Editing a minibinder against cyclic pyranopterin monophosphate synthase

The target is cyclic pyranopterin monophosphate synthase.

Target sequence: MEFTHLNESGRARMVDVGGKDDTNREATARACIKMNRETISMIRDGQMKKGDVLSVAQVGGIMGAKRTSDIIPMCHNIFISGVDIEFKLHEEEIEISAVAKTRGKTGIEMEALTAVSVAALTIYDMCKAVDKGMVISDIMLIKKTGGKSGDYERESI

Starting binder sequence: MEERFYVSARFDGDGITFYVRDERAFRSVARAARLFGDKQSDDYDISFEEEEDDGIYRLKVRFRRKRRRR

Backbone model:
Amino acid sequence: MEFTHLNESGRARMVDVGGKDDTNREATARACIKMNRETISMIRDGQMKKGDVLSVAQVGGIMGAKRTSDIIPMCHNIFISGVDIEFKLHEEEIEISAVAKTRGKTGIEMEALTAVSVAALTIYDMCKAVDKGMVISDIMLIKKTGGKSGDYERESI
Amino acid sequence: MEERFYVSARFDGDGITFYVRDERAFRSVARAARLFGDKQSDDYDISFEEEEDDGIYRLKVRFRRKRRRR
């Protein structure tokens, strides 16, 4: 018996909260970074001096997700079971997607959003010597599942 | 089709395991993680373990908080 909230039903509040099982929760976020065609080619061909841009950006994004509560003042620290990051290279743009996963009672959308944001910033940092005009844009939640308030999915991009 | 680059990370206790299927990408991931370790070395002992099995490269990173110096 963990908590009671009312006289005769005083047992229900904490049992209601504690009686809710952990669920598997996922959130997918997206970001874009626009850059010159030449910069894209250098990334694709592995010609950046600092190393493989996309692999380093994945490390940055994953670590950013882990540190979301250190950066976003109203976010509490939550368990993260995994973060997957994918890049799609277009002619003048890199599309960044992150899927963050947890098992618990709290949503993980801020961790996914932070992951794509820091990945984009890492790409920016690694490429800024050769491309001064890059633009990070379209940081958005794409999908979330497993929460009490229901699922969310963005209709079109 | 456009190229896709994918890294998975899994968290367990005080550690993170990165899974990478490309050796070149793996070397970059490992270098980046070690550079992060250097930046955190005042507060953490950070250990790295690299493994390869069946074409999957794993970097296990564990963070252990240092005791403060007196």

Every structure and outcome here is a computer prediction, untested by experiment.

Val7 sits in the binder's first strand, and its contacts are unknown because the starting design has no reliable placement on the target. What would you expect from V7L? Expect roughly unchanged predicted binding. A slightly longer hydrophobic side chain leaves the placement unresolved, and the starting design remains the baseline, the best design so far.

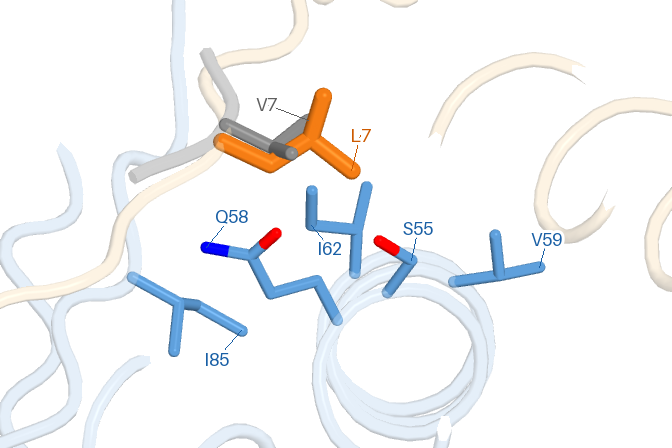
V7L, with the old side chain in gray, the new one in orange, and target residues including Gln58, Ile62 and Ile85 in blue. In every panel, a dashed line is a polar contact in that particular model; the text goes by what most predictions agree on, which may be fewer bonds.

Could F11T, farther along the same unplaced strand, cost the binder some of its grip? No, the predicted grip stays about as before, and the edit is dropped. Thr11 is modelled against target Ile80 and Ser81, hydrogen bonding to the Ile80 backbone, but these contacts bring no clear gain.

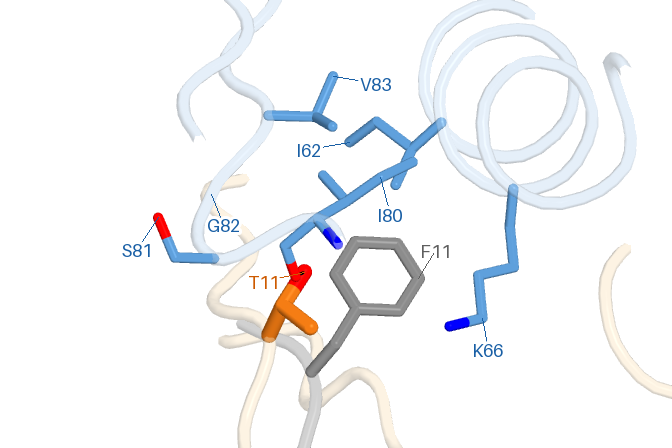
F11T near target Lys66, Ile80, Ser81 and Val83.

Binder Ser8, in the first strand, and Phe36, in the first helix, also lack known partners. Does S8R+F36H weaken or strengthen binding? Neither; the prediction is steady, and the baseline stays. His36 rests on target Met63, while the long, charged Arg8 finds no lasting contact.

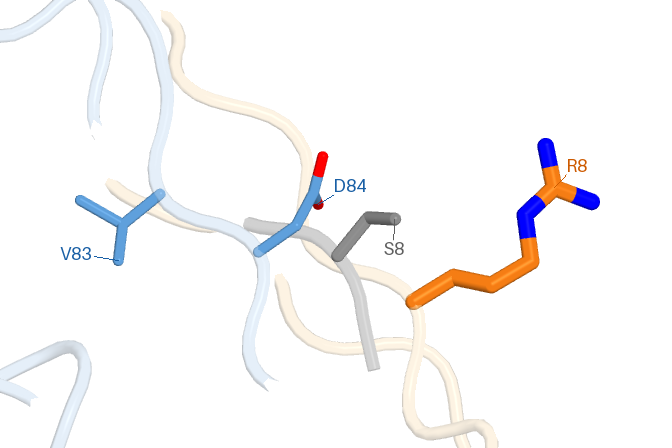
S8R beside target Val83 and Asp84.

What would you expect if A32E put a negative charge on the binder's helix, where Ala32 has no established contact? Expect much the same computed binding. The variant still has no settled position on the target, and alanine is retained.

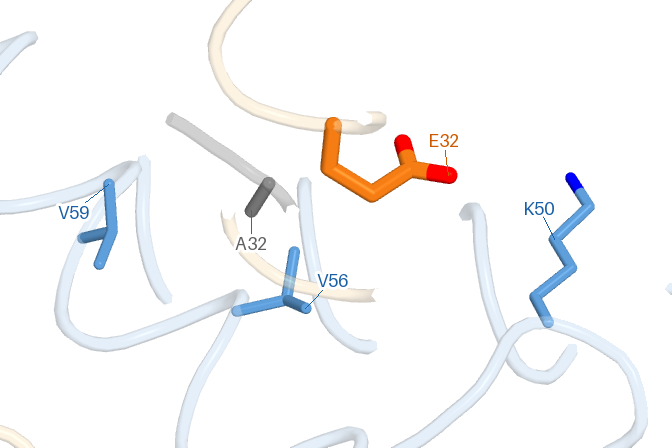
A32E with target Lys50, Val56 and Val59.

Could F5V, which removes a ring with no known partner from the first strand, cost the binder some grip? No, the modelled grip holds about level. Val5 only grazes target Asp52 and Ser55, probably too lightly to anchor anything, and the edit is set aside.

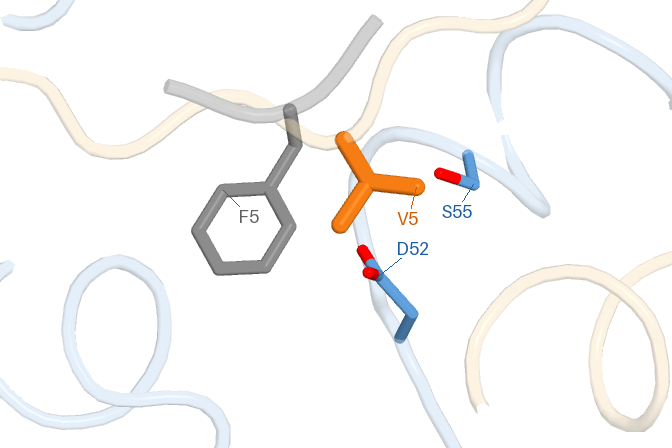
F5V near target Asp52 and Ser55, with the old binder laid onto the new pose.

Binder Phe11 and Phe18 lie in the first and second strands, their contacts still undefined. Does F11R+F18Q weaken or strengthen binding? It weakens predicted binding, and the pair is discarded. The variant cannot be placed reliably either, so contacts offer no explanation. Trading two aromatic rings for polar side chains may remove useful hydrophobic surface, though neither edit can be blamed alone.

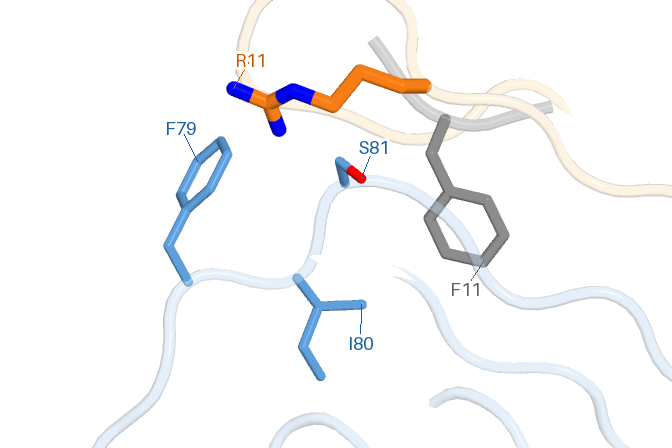
F11R near target Phe79, Ile80 and Ser81, with the old binder laid onto the new pose.

What would you expect from V7W+I16M, which swaps two branched residues of unknown contact, in the binder's first and second strands, for a bulky ring and a flexible chain? Expect little change in predicted binding. The pose stays uncertain, and neither edit is kept.

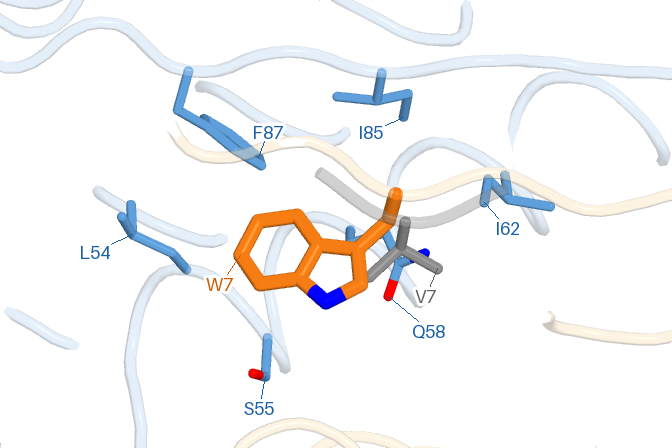
V7W among target Leu54, Gln58, Ile85 and Phe87.

Could F5I, another replacement for the unplaced Phe5, loosen the binder's hold? No, the computed hold is about the same. Ile5 merely brushes target Gln58, and the starting design remains the baseline.

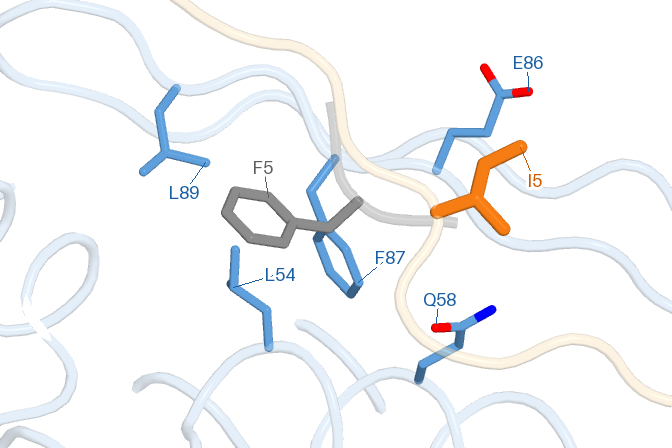
F5I with target Leu54, Gln58, Phe87 and Leu89.

Val29, in the binder's helix, has no defined partner either. Does V29I weaken or strengthen binding? It strengthens predicted binding, and this variant becomes the baseline. Ile29 lies against Ser55 and Val59 on a target helix. One extra carbon plausibly gives it the reach to meet that surface and help seat the binder.

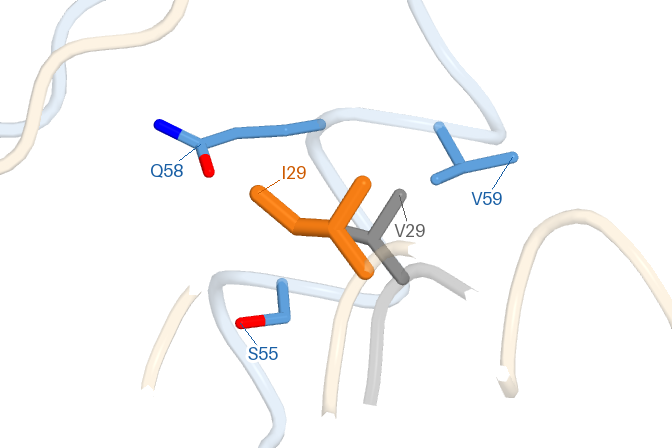
V29I beside target Ser55, Gln58 and Val59.

In this baseline, Ile16 of the binder's second strand leans on target Met63. What would you expect from I16V? Expect stronger binding, by prediction, so the edit joins V29I in the baseline. Val16 scarcely reaches Met63. Reduced contact does not itself explain the gain, though a shorter side chain might let neighboring residues settle more comfortably.

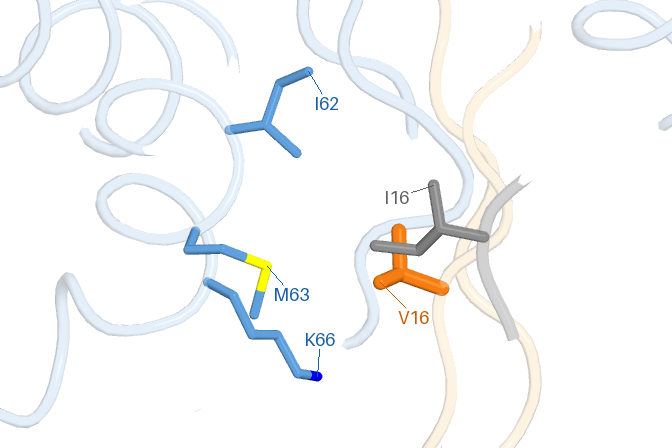
I16V near target Ile62, Met63 and Lys66.

Binder Phe36 now rests on target Val59 and Met63. Could F36Y cost the binder some of its grip? No, the predicted grip tightens greatly, and the edit is carried forward. Tyr36 keeps the same partners, while binder Phe5 leaves target Leu89 and gains contact with Ser55 and Gln58. The added hydroxyl has no identified bond to the target, so the local contacts leave the gain unexplained; a subtle reseating of the binder is one possibility.

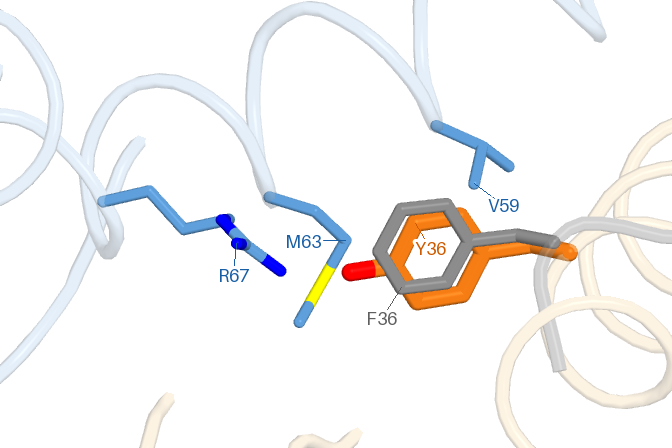
F36Y with target Val59, Met63 and Arg67.

Binder Phe18 covers target Val59 and Ile62, and Ala33 in the binder's helix just skims Val59. Does F18D+A33G weaken or strengthen binding? It weakens predicted binding severely, and both edits are rejected. The binder no longer has a dependable pose. Aspartate would bring a charge to a hydrophobic patch, and glycine tends to destabilize helices, so either or both could be responsible.

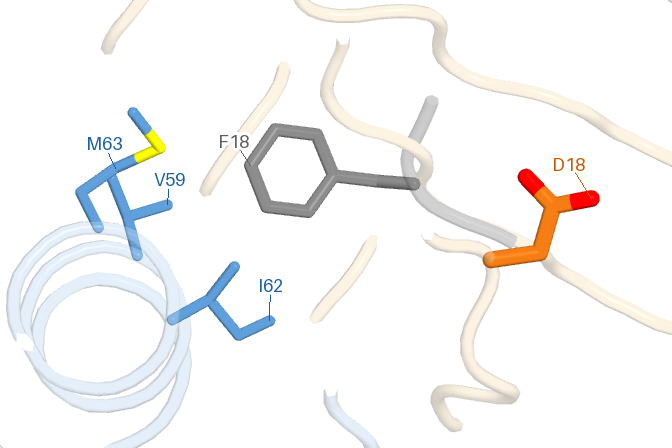
F18D near target Val59, Ile62 and Met63, with the variant laid onto the earlier design's pose.

Ala9, in the binder's first strand, touches target Ile62 and pairs backbones with Val83, while binder Tyr36 lies on target Val59 and Met63. What would you expect from A9S+Y36L? Expect roughly unchanged modelled binding, so the baseline stands. Ser9 keeps the old contacts and adds hydrogen bonds to the target's Val83 backbone and, through its own backbone, to Asp84. Leu36 retains only Met63, and binder Ser8 trades its hydrogen bond to Asp84 for simple contact. Gains and losses may cancel, or both edits may be nearly neutral.

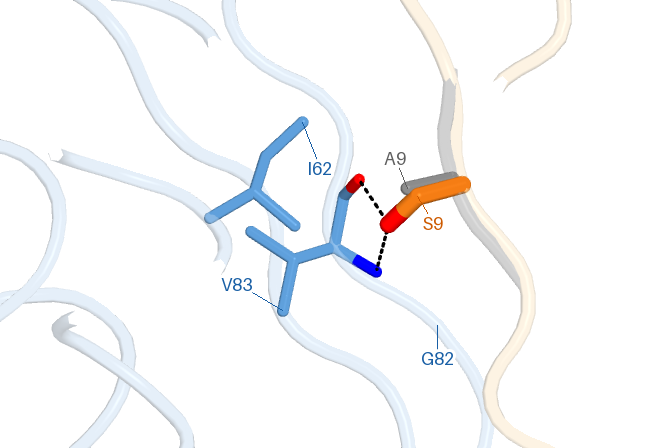
A9S beside target Ile62, Gly82 and Val83.

Binder Phe5 nestles among target Leu54, Ser55, Gln58 and Phe87, and its backbone hydrogen bonds to Gln58 and the Phe87 backbone. Could F5L cost the binder some grip? Yes, the predicted grip loosens sharply, and the variant is dropped. Leu5 preserves the hydrogen bonds and still meets Leu54 and Gln58, but no longer packs against Ser55 or Phe87. In this setting, leucine seems to fill the site less fully than the ring does.

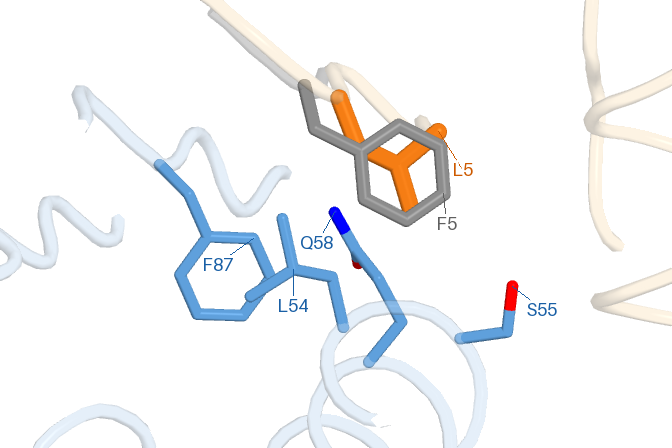
F5L among target Leu54, Ser55, Gln58 and Phe87.

Ala32, on the binder's helix, now sits against target Val56 and Val59. Does A32M weaken or strengthen binding? It weakens computed binding by a wide margin, so alanine stays. The variant loses its defined placement, suggesting that the helices approach too closely here for a long side chain. A32E probably showed no such penalty because the starting design had no settled fit to disrupt.

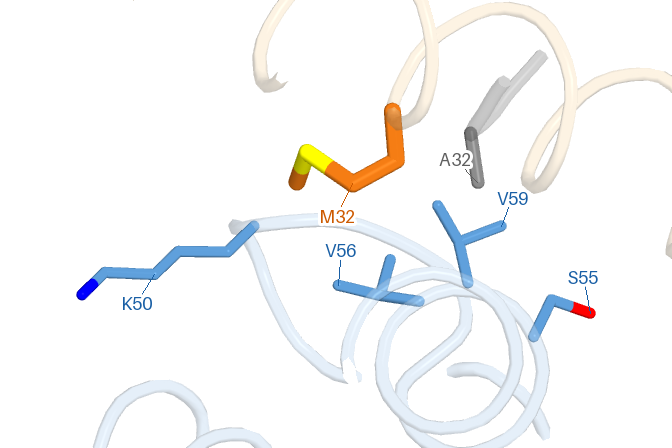
A32M with target Ser55, Val56 and Val59.

Binder Phe11 spans target Ile62, Met63, Lys66, Ile80 and Val83, and pairs backbones with Ser81. What would you expect from F11M? Expect weaker predicted binding, which leaves the baseline as it is. Met11 keeps the other contacts but gives up Ile62 and Met63. Binder Val16 now meets target Met63 and Lys66 without making up the difference. With the binder seated, a broad ring appears to bridge the target's helix and strand better than a slender chain.

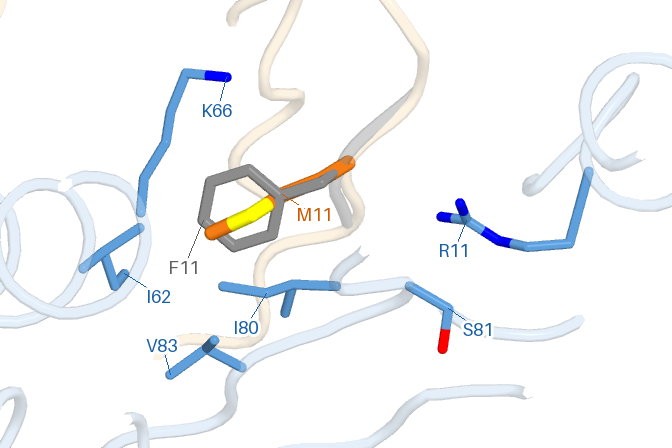
F11M near target Ile62, Lys66, Ile80 and Val83, with the old binder laid onto the new pose.

Binder Val7 presses against target Gln58 and pairs backbones with Ile85. Could V7T, similar in shape but more polar, cost the binder some grip? Yes, the modelled grip loosens greatly, and valine is retained. Thr7 keeps both contacts and even adds a hydrogen bond to Gln58. However, binder Phe5 loses its packing on target Ser55 and Gln58 and its backbone bond to Gln58, meeting Leu89 instead. The hydroxyl may compete for Gln58, so that a new hydrogen bond comes at the expense of a better arrangement.

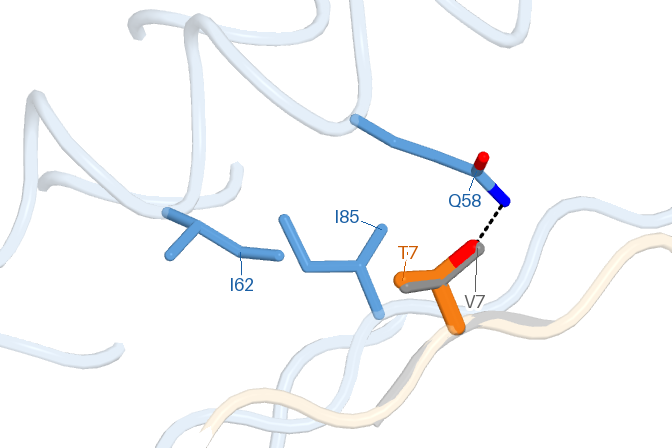
V7T beside target Gln58, Ile62 and Ile85.

Binder Phe5 still contacts target Leu54, Ser55, Gln58 and Phe87, while Ala25 in the binder's helix hardly reaches Ser55. Does F5L+A25H weaken or strengthen binding? It strengthens predicted binding, and both edits enter the baseline. His25 hydrogen bonds to target Gln58. Leu5 keeps the backbone bonds to Gln58 and Phe87 but packs only against Leu54, and binder Ile29 loses contact with Gln58. Because F5L alone does much worse on the same baseline, A25H accounts for the reversal, perhaps by holding Gln58 from the helix side. Whether histidine needs the smaller leucine nearby is untested.

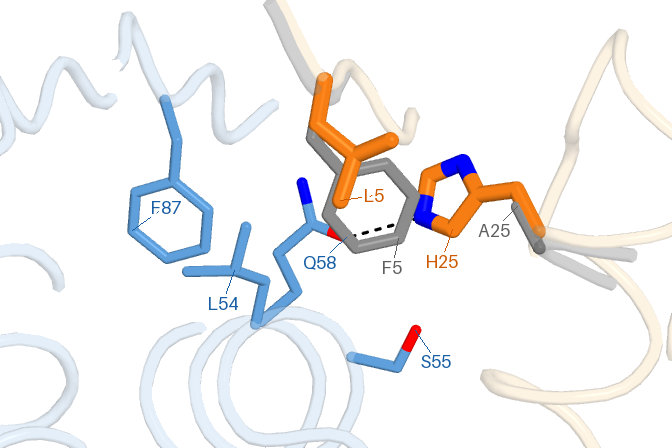
F5L+A25H with target Leu54, Ser55, Gln58 and Phe87.

Tyr6, in the binder's first strand, lies across target Asp84 and Glu86 and hydrogen bonds to Asp84, while binder Ala9 touches target Ile62 and pairs with Val83. What would you expect from Y6F+A9G? Expect about the same predicted binding, so neither edit is adopted. Phe6 keeps the packing without the hydrogen bond, Gly9 keeps only the backbone pairing, and binder Val16 gains contact with target Met63. The hydroxyl and methyl seem dispensable, at least when removed together.

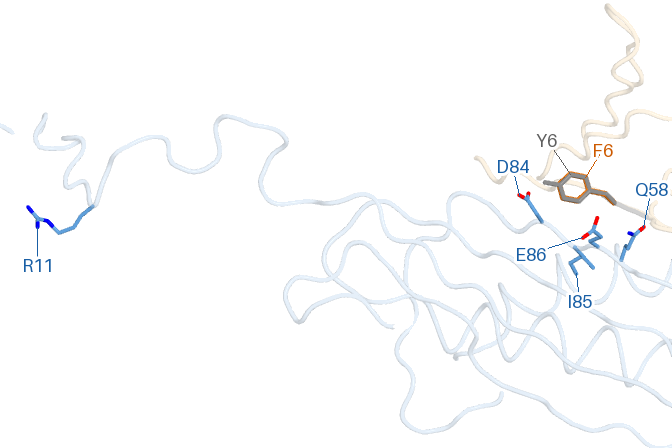
Y6F near target Asp84, Ile85 and Glu86.

The best design overall carries F5L+I16V+A25H+V29I+F36Y. It is predicted to bind far better than the starting design, through a confidently modelled interface.

Final binder sequence: MEERLYVSARFDGDGVTFYVRDERHFRSIARAARLYGDKQSDDYDISFEEEEDDGIYRLKVRFRRKRRRR

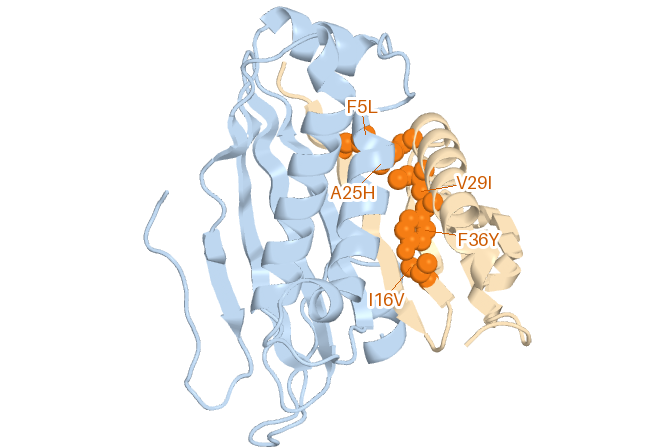
The whole final complex, with the target in pale blue, the binder in pale orange, and side chains that differ from the start as orange spheres.

The predictions favor a binder that pairs with the target's strand and covers the neighboring helix. Binder Glu3, Leu5, Val7, Ala9 and Phe11 form backbone hydrogen bonds with target Leu89, Phe87, Ile85, Val83 and Ser81, respectively. Alongside them, binder Glu3, Arg4 and Arg10 make salt bridges to target Arg44, Glu86 and Asp84, although no variant tests their value.

Around the target's hydrophobic Val59, Ile62 and Met63, the predictions favor side chains of well-matched size: phenylalanine at binder positions 11 and 18, isoleucine at 29, the shorter valine at 16 and a small alanine at 32. Tyrosine is much preferred to phenylalanine at 36, though leucine serves about as well when accompanied by A9S. Around target Gln58, they favor nonpolar valine at binder position 7 and a hydrogen-bonding histidine at 25, together with leucine at 5.

Once the binder is seated, the predictions argue against a long side chain at 32, a hydroxyl at 7, loss of the ring at 11, leucine at 5 without His25, and aspartate at 18 combined with glycine at 33. An added hydrogen bond is no guarantee of better predicted binding, so each should be judged together with the contacts it displaces.